# Nanobody substitutions against an alphaproteobacterial heme-binding protein

The target was a heme-binding protein from Alphaproteobacteria.

Target sequence: MSSLEEPHRSSPRPKSEHNTYCFSPFEHPEGNVTMNTKPILTGTELDAMLSAALMEAGRLGLAATIALVDDGGYALRLHRTDGAGPMTPTVALAKARTAALMRAPSGALTARLKDEPELLRLTEYLPMPGGQPIRHDGICMGGIGVSGGNPAQDEAIAQAGLDALKSV

Starting nanobody, numbered sequentially rather than by an antibody scheme: QVQLVESGGGMVQPGGSLRLSCAASGFTFSEYLMSWVRRAPGKGPEWVSTIFGLEDYINYADSVKGRFTISRDNAKNTLYLQMNSLKPEDTALYYCAAKSVALLEFHWGQGTQVTVSS

The predicted pose of the binder on its target:
């Protein structure tokens, strides 16, 4: 959903202005702008997601690292709790990047290994659970990745972060 | 400097068992995602199983679930594949693979042959 392309009382925008950005409030739909637009994560959404994920890690009694990346896989937030192992920042970032770039859960790549074992050679990608795409209206805005628990625990922490975006 | 050396292959009758080993050196073994991949005669590679010990992660191809068990011994830098209830279709060259997200590296071993025939 492009939230801001129709200033009249149209349906494309009304659903709350949360997480939606315009390039210019004065642009007309018929202007000379031919480029598309996309939603982006702001600090407000990122902080809410991180706080919820950290709360879930605490509830599970886990030391973990949570990574949030943009849709190109570049870091926007990284938080390593006290006691999280030294590899957890690297692994969390890799899971988040994998989910963002593949537009799919990083664990879903495991099923693809059955038919595409050459995916193991894609060194930038980590085909295991713990990474989830961050979506708004079907458009991937980035990824969340978690390391420090077992696969189910990492997924639960990531999901708690995603759920926080739904309540914004 | 990275080396992966598979061993433990051989000829076995259907229903038999083998244990494959992969000795690893030249890297911090506990930090790598480790996999077994096999190549049957005239076929492309087929993923068998993956283990990542830092996350208690293990997964198997459907064709081997319940018959094969992947494990690792970080003190010995060794990856294992216990293969039970072997079938002729398990005949293949079995490779150990190591993947590091930290170093963006991927390595294969040379493979060990498993032949299941009567």
């Amino acid at each position: 959903m492009s939230s801001l392309e129709e200033p009249h009382r149209s349906s494309p925008r009304p659903k709350s202005e949360h997480n939606t950005y315009c390039f210019s409030p004065f642009e007309h739909p018929e202007g000379n702008v031919t480029m598309n637009t996309k939603p982006i994560l702001t600090g407000t959404e990122l902080d809410a997601m991180l706080s919820a994920a950290l709360m879930e890690a605490g509830r599970l009694g886990l030391a973990a690292t949570i990574a949030l990346v943009d849709d190109g896989g570049y870091a926007l937030r990284l938080h390593r709790t006290d006691g999280a192992g030294p590899m957890t920042p690297t692994v969390a970032l890799a899971k988040a990047r994998t989910a963002a770039l593949m537009r799919a859960p990083s664990g879903a790549l495991t099923a693809r290994l059955k038919d595409e074992p050459e995916l193991l050679r894609l060194t930038e990608y980590l085909p295991m659970p713990g990474g989830q795409p961050i979506r708004h209206d079907g458009i991937c805005m980035g990824g969340i990745g978690v390391s420090g628990g077992n696969p189910a625990q990492d997924e639960a922490i990531a999901q708690a972060g995603l759920d926080a975006l739904k309540s914004v | 400097q990275v080396q992966l050396v598979e061993s433990g292959g051989g000829m076995v009758q259907p229903g038999g068992s083998l244990r494959l080993s992969c000795a690893a050196s030249g890297f911090t073994f506990s930090e790598y995602l480790m996999s077994w991949v096999r190549r049957a005669p005239g076929k492309g590679p087929e993923w068998v199983s993956t283990i990542f010990g830092l996350e208690d992660y293990i997964n198997y191809a459907d064709s081997v679930k319940g018959r094969f068990t992947i494990s690792r011994d970080n003190a010995k830098n060794t990856l294992y594949l216990q293969m039970n209830s072997l079938k002729p279709e398990d005949t293949a060259l079995y490779y150990c693979a190591a993947k590091s997200v930290a170093l963006l590296e991927f390595h294969w071993g040379q493979g060990t042959q498993v032949t299941v025939s009567s």

All structures and outcomes here were predicted rather than measured, so real binding may differ.

## Tyr57 to Ser

Changing Tyr57 to Ser in CDR2 made predicted binding much weaker than in the starting design, which remained the current lead. The tyrosine had hydrogen-bonded to the target's Thr110 and rested against Met128, Pro129 and Pro151. Serine only grazed that nonpolar patch and lost the hydrogen bond, probably because its hydroxyl sat on too short a side chain.

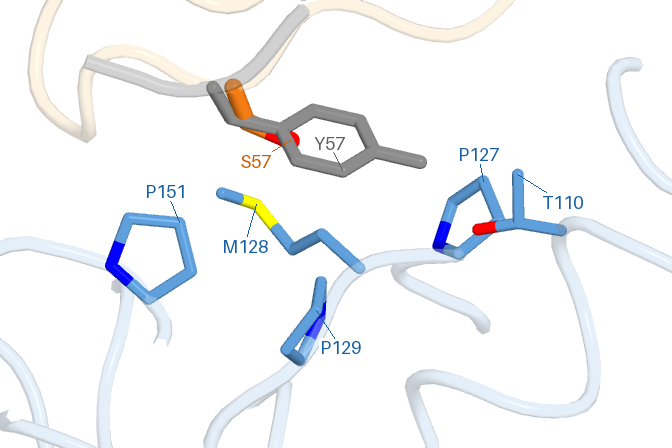
Tyr57 to Ser, with the old side chain in gray, the new one in orange, and target residues including Thr110, Met128, Pro129 and Pro151 in blue. Throughout, dashed lines are the polar contacts of just the one model drawn; a bond that most other predictions lack is treated as absent in the text.

## Leu54 to Ile

Leu54 to Ile, also in CDR2, was computed to be favorable, and this mutant became the current lead. Both isomers touched the target's Met87, but the neighboring binder residue Glu55 gained packing against target Val91 and Lys95. Branching closer to the backbone may have settled the loop into a better fit.

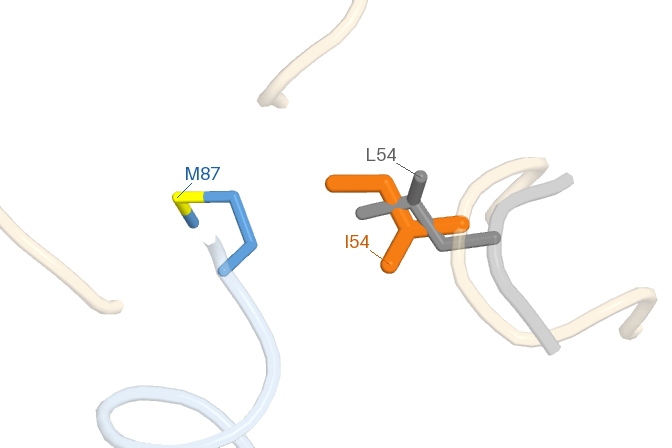
Leu54 to Ile beside the target's Met87.

## Phe106 to Ala

In CDR3, Phe106 to Ala was expected to hurt and was not kept. The ring had lain against the target's Leu120 and Arg121, whereas alanine reached only Arg121. Binder Lys99 also lost contact with target Thr123. A methyl group probably covered too little of this surface.

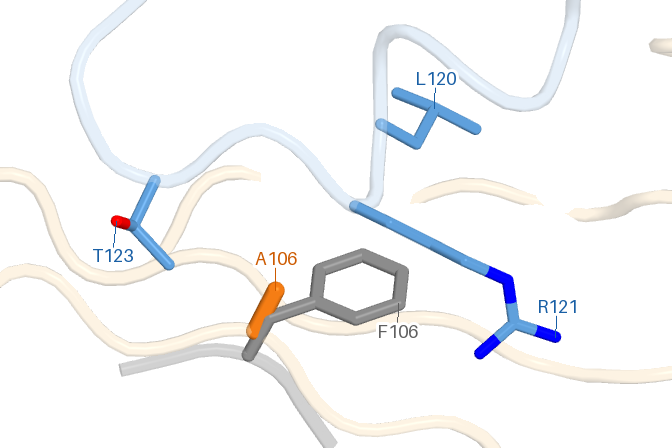
Phe106 to Ala with target Leu120, Arg121 and Thr123.

## Glu55 to Thr

Predicted binding was weaker with Glu55 to Thr, so the current lead kept its CDR2 glutamate. That side chain had formed a salt bridge with the target's Lys95, hydrogen-bonded to Ser147 and touched Val91 and Met128. Threonine retained only the Met128 contact.

The substitution did remove a negative charge near target Asp154, and the binder's Phe52, Asn59 and Leu104 gained contacts. Those benefits apparently could not repay the lost polar interactions.

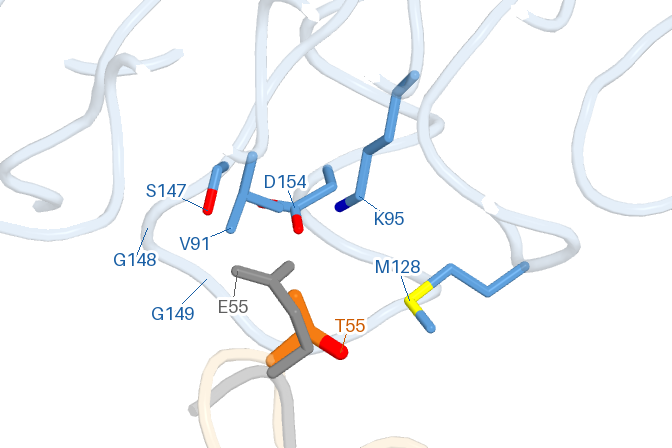
Glu55 to Thr among target Val91, Lys95, Met128, Ser147 and Asp154.

## Leu33 to Tyr

Leu33 to Tyr in CDR1 was expected to help, and it joined Ile54 in the current lead. Leucine had scarcely reached the target's Leu126. Tyrosine spread across Leu126, Pro127 and Met128 and hydrogen-bonded to the Pro127 backbone. The larger ring seemed to fill underused space, outweighing a lost contact between binder Lys99 and target Thr123.

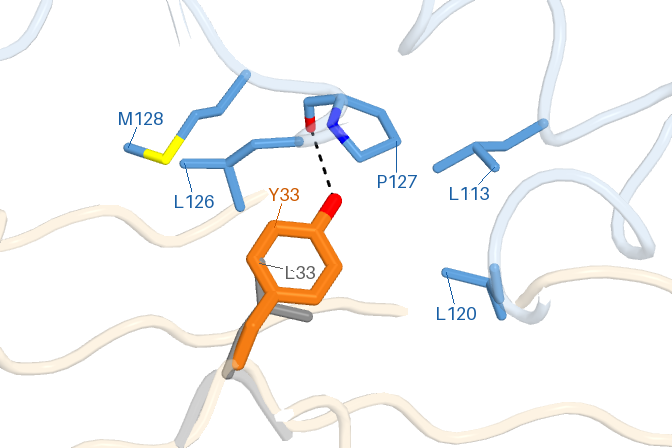
Leu33 to Tyr near target Leu126, Pro127 and Met128.

## Phe106 to Asn

Phe106 to Asn was computed to be strongly unfavorable and was dropped. Asparagine hydrogen-bonded to the backbone of target Arg121 and touched Arg121 and Thr123, but gave up the ring's contact with Leu120. An amide must shed water to enter an interface, so the new bond may have been poor compensation for hydrophobic packing.

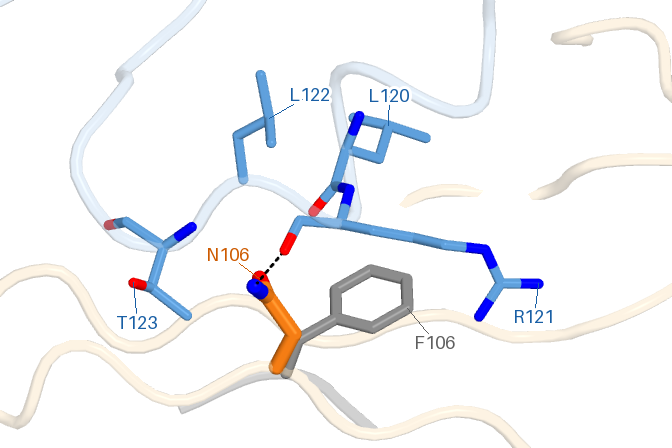
Phe106 to Asn with target Leu120, Arg121 and Thr123.

## Lys99 to Gln

With Lys99 to Gln in CDR3, predicted binding was far weaker, and lysine stayed. It had touched the target's Leu120 and hydrogen-bonded to the backbone at Leu119, Leu120, Leu122 and Tyr125. Backbone carbonyl oxygens carry partial negative charge, so a shorter, neutral side chain plausibly suited them less. The mutant could not be placed reliably, leaving its contacts unknown.

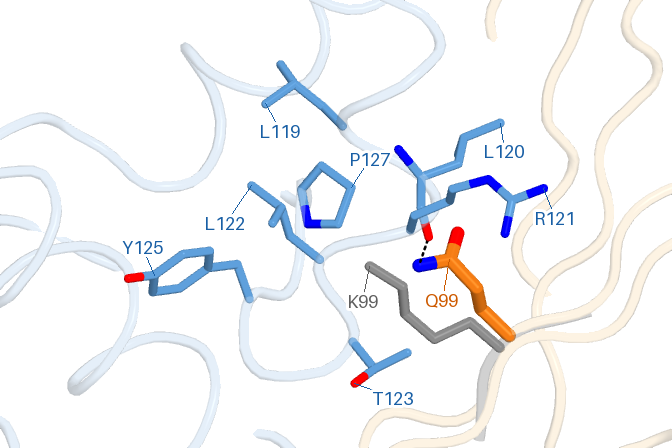
Lys99 to Gln by target Leu119, Leu120, Leu122 and Tyr125.

## Tyr33 to Phe

Tyr33 to Phe was computed to be roughly neutral, and the current lead retained tyrosine. Phenylalanine preserved the packing on target Leu126, Pro127 and Met128 without the backbone hydrogen bond. This suggested that the earlier gain over leucine came mainly from the ring, with little owed to the hydroxyl.

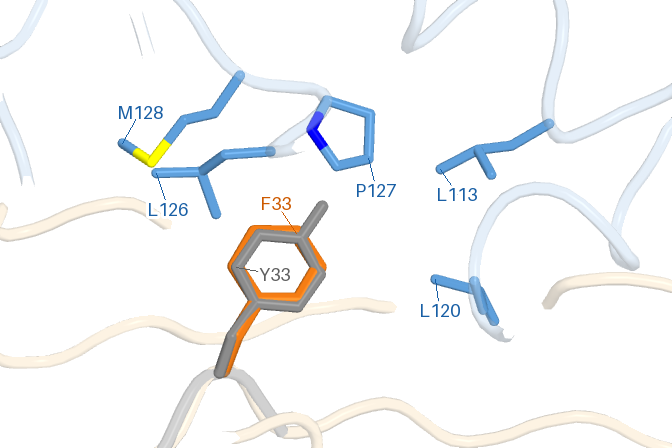
Tyr33 to Phe near target Leu126, Pro127 and Met128.

## Ala102 to Ser

Predicted binding was about the same after Ala102 to Ser in CDR3, which was not carried forward. Either small side chain touched the target's Met87. Elsewhere, binder Glu55 gained a hydrogen bond to the backbone of target Gly148 and lost contact with Val91, with no evident net benefit.

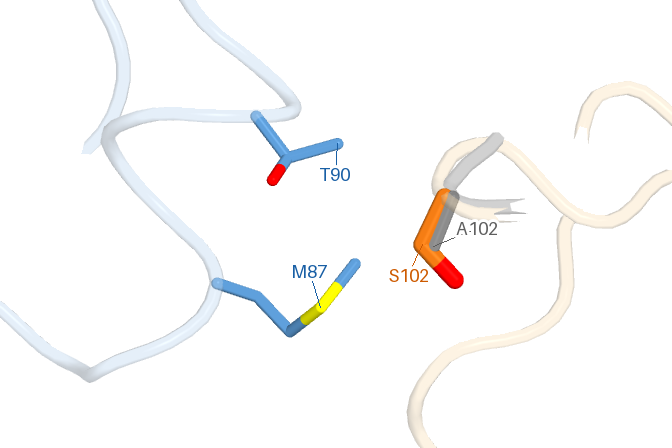
Ala102 to Ser beside target Met87 and Thr90.

## Lys99 to Arg

Lys99 to Arg was expected to make little difference, so the current lead stood. Arginine still touched target Leu120 and bonded to the backbone at Leu120, Leu122 and Tyr125, while trading Leu119 for Thr123. Binder Glu55 lost its contact with target Val91. Another long, positively charged donor apparently served this loop about as well.

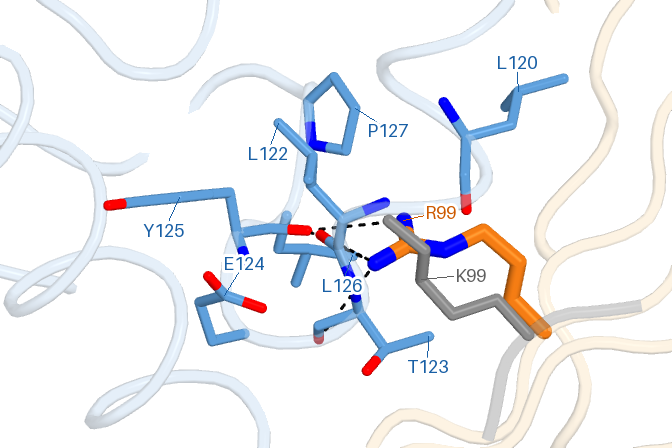
Lys99 to Arg by target Leu120, Leu122, Thr123 and Tyr125.

## Lys99 to Trp

The Lys99 to Trp mutant had much weaker predicted binding and was set aside. No dependable arrangement of the complex emerged. A rigid, uncharged indole presumably could not reproduce lysine's hydrogen bonds to the target backbone.

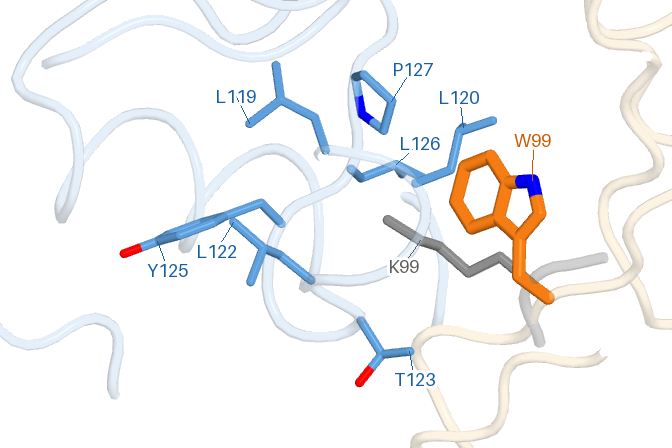
Lys99 to Trp with target Leu119, Leu120, Leu122 and Tyr125.

## Phe106 to Trp

Phe106 to Trp was expected to hurt badly, and phenylalanine remained. Tryptophan kept the packing on target Leu120 and Arg121 and even added a hydrogen bond to the Leu120 backbone. Binder Glu55 lost contact with target Val91, but that had also happened in neutral mutants. The contacts did not explain so large a penalty, though the bulkier ring may have fitted awkwardly.

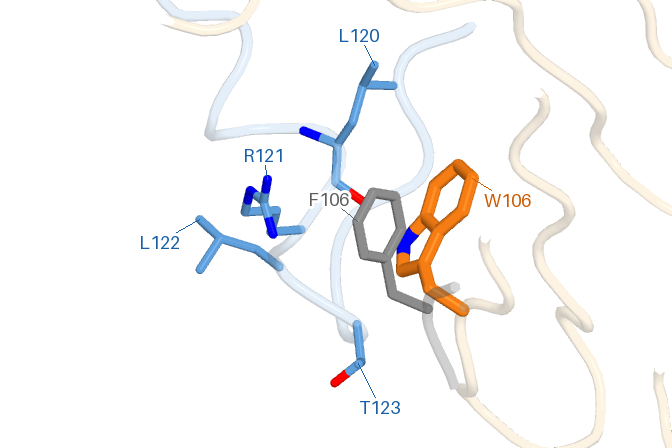
Phe106 to Trp beside target Leu120 and Arg121.

## Phe106 to Tyr

Phe106 to Tyr was computed to be unfavorable and was not adopted. The ring still met target Leu120 and Arg121, and binder Glu55 again lost its Val91 contact, so the contacts offered no clear cause. One possibility was that the added hydroxyl lost water without finding a partner.

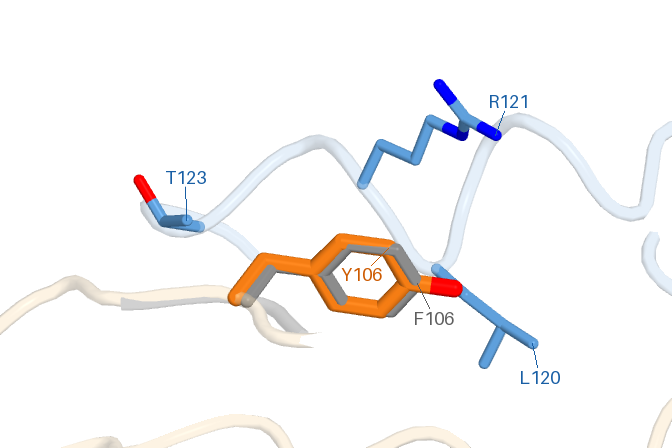
Phe106 to Tyr with target Leu120, Arg121 and Thr123.

## Val101 to Gln

Predicted binding became far weaker with Val101 to Gln in CDR3, leaving the current lead unchanged. Valine had nestled against the target's Thr90 and Leu126. A longer, polar side chain may have been a poor match for that spot, but the mutant's placement was too uncertain to tell.

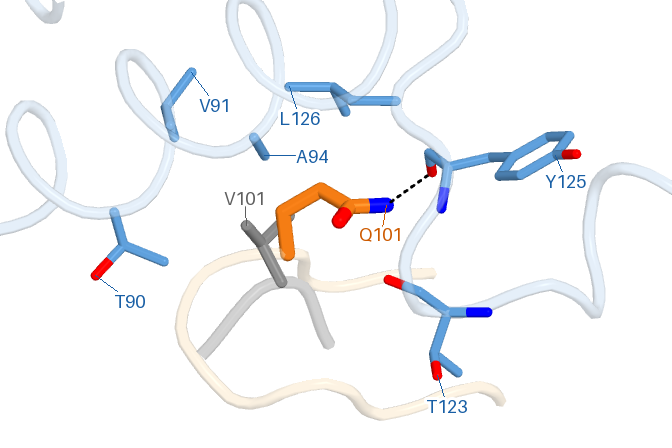
Val101 to Gln among target Thr90, Ala94 and Leu126.

## Lys99 to Ile

Lys99 to Ile was computed to be highly unfavorable and was discarded. This mutant also lacked a trustworthy bound structure. Isoleucine's side chain has neither charge nor a hydrogen-bond donor, so it probably had nothing to offer the target carbonyls that lysine had engaged.

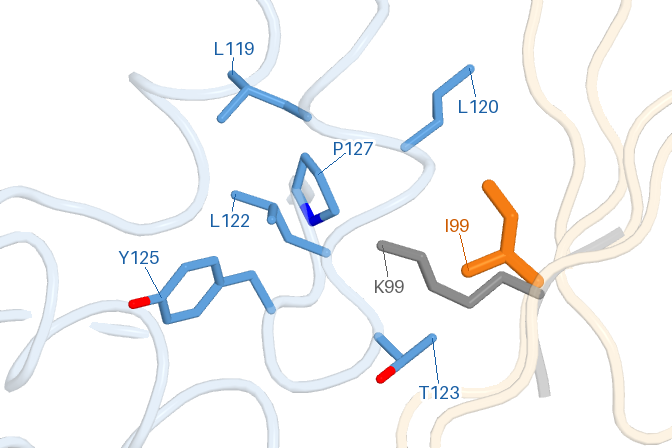
Lys99 to Ile laid onto the earlier design's pose, with target Leu119, Leu120, Leu122 and Tyr125.

## Ser35 to Phe

Ser35 to Phe in CDR1 was expected to hurt greatly, so serine was retained. Both residues touched target Leu120. The binder's Trp47 and Lys99 gained contacts with target Leu120 and Thr123, respectively, while binder Val101 shifted from Thr90 to Ala94 and binder Glu55 lost Val91. These scattered changes hinted that the large ring crowded the interface, although they did not establish a cause.

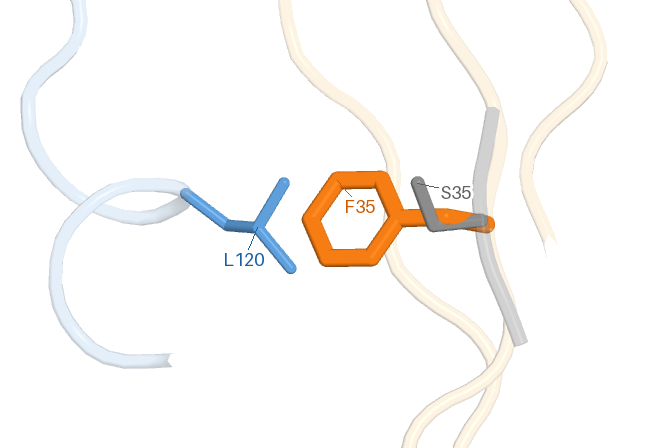
Ser35 to Phe beside the target's Leu120.

## The resulting design

The best design overall carried Leu33 to Tyr and Leu54 to Ile. Its predicted binding was stronger than the starting nanobody's, and its interface was modelled with confidence.

Final sequence: QVQLVESGGGMVQPGGSLRLSCAASGFTFSEYYMSWVRRAPGKGPEWVSTIFGIEDYINYADSVKGRFTISRDNAKNTLYLQMNSLKPEDTALYYCAAKSVALLEFHWGQGTQVTVSS

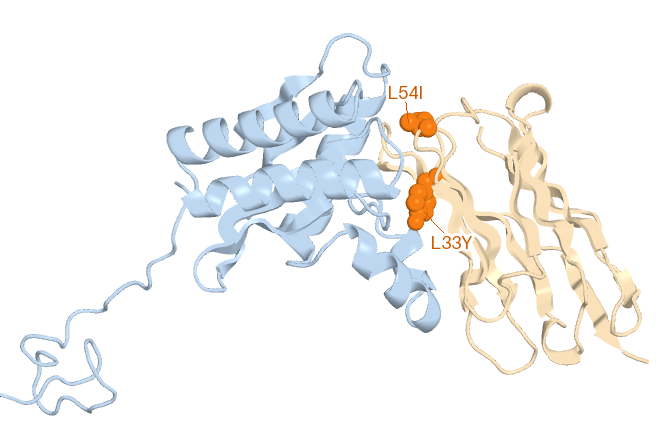
The whole final complex, with the target in pale blue, the binder in pale orange, and the Tyr33 and Ile54 side chains as orange spheres.

## What the predictions favored

In the binder's CDR3, the predictions favored Lys or Arg at 99, donating hydrogen bonds to the target backbone around Leu120 through Tyr125. They also favored phenylalanine at 106, against target Leu120 and Arg121, and compact, nonpolar valine at 101. Position 102 accepted Ala or Ser.

In CDR1 and CDR2, they favored aromatic rings at 33 and 57 over the target's nonpolar stretch from Leu126 through Pro129. Isoleucine was preferred at 54 beside target Met87, and glutamate at 55, within reach of target Lys95 and Ser147.

The substitutions to avoid, by these predictions, were uncharged residues at 99, short side chains at 55 or 57, glutamine at 101 and a bulky ring at 35. At 106, smaller, larger and more polar replacements all weakened predicted binding, even when they added a hydrogen bond.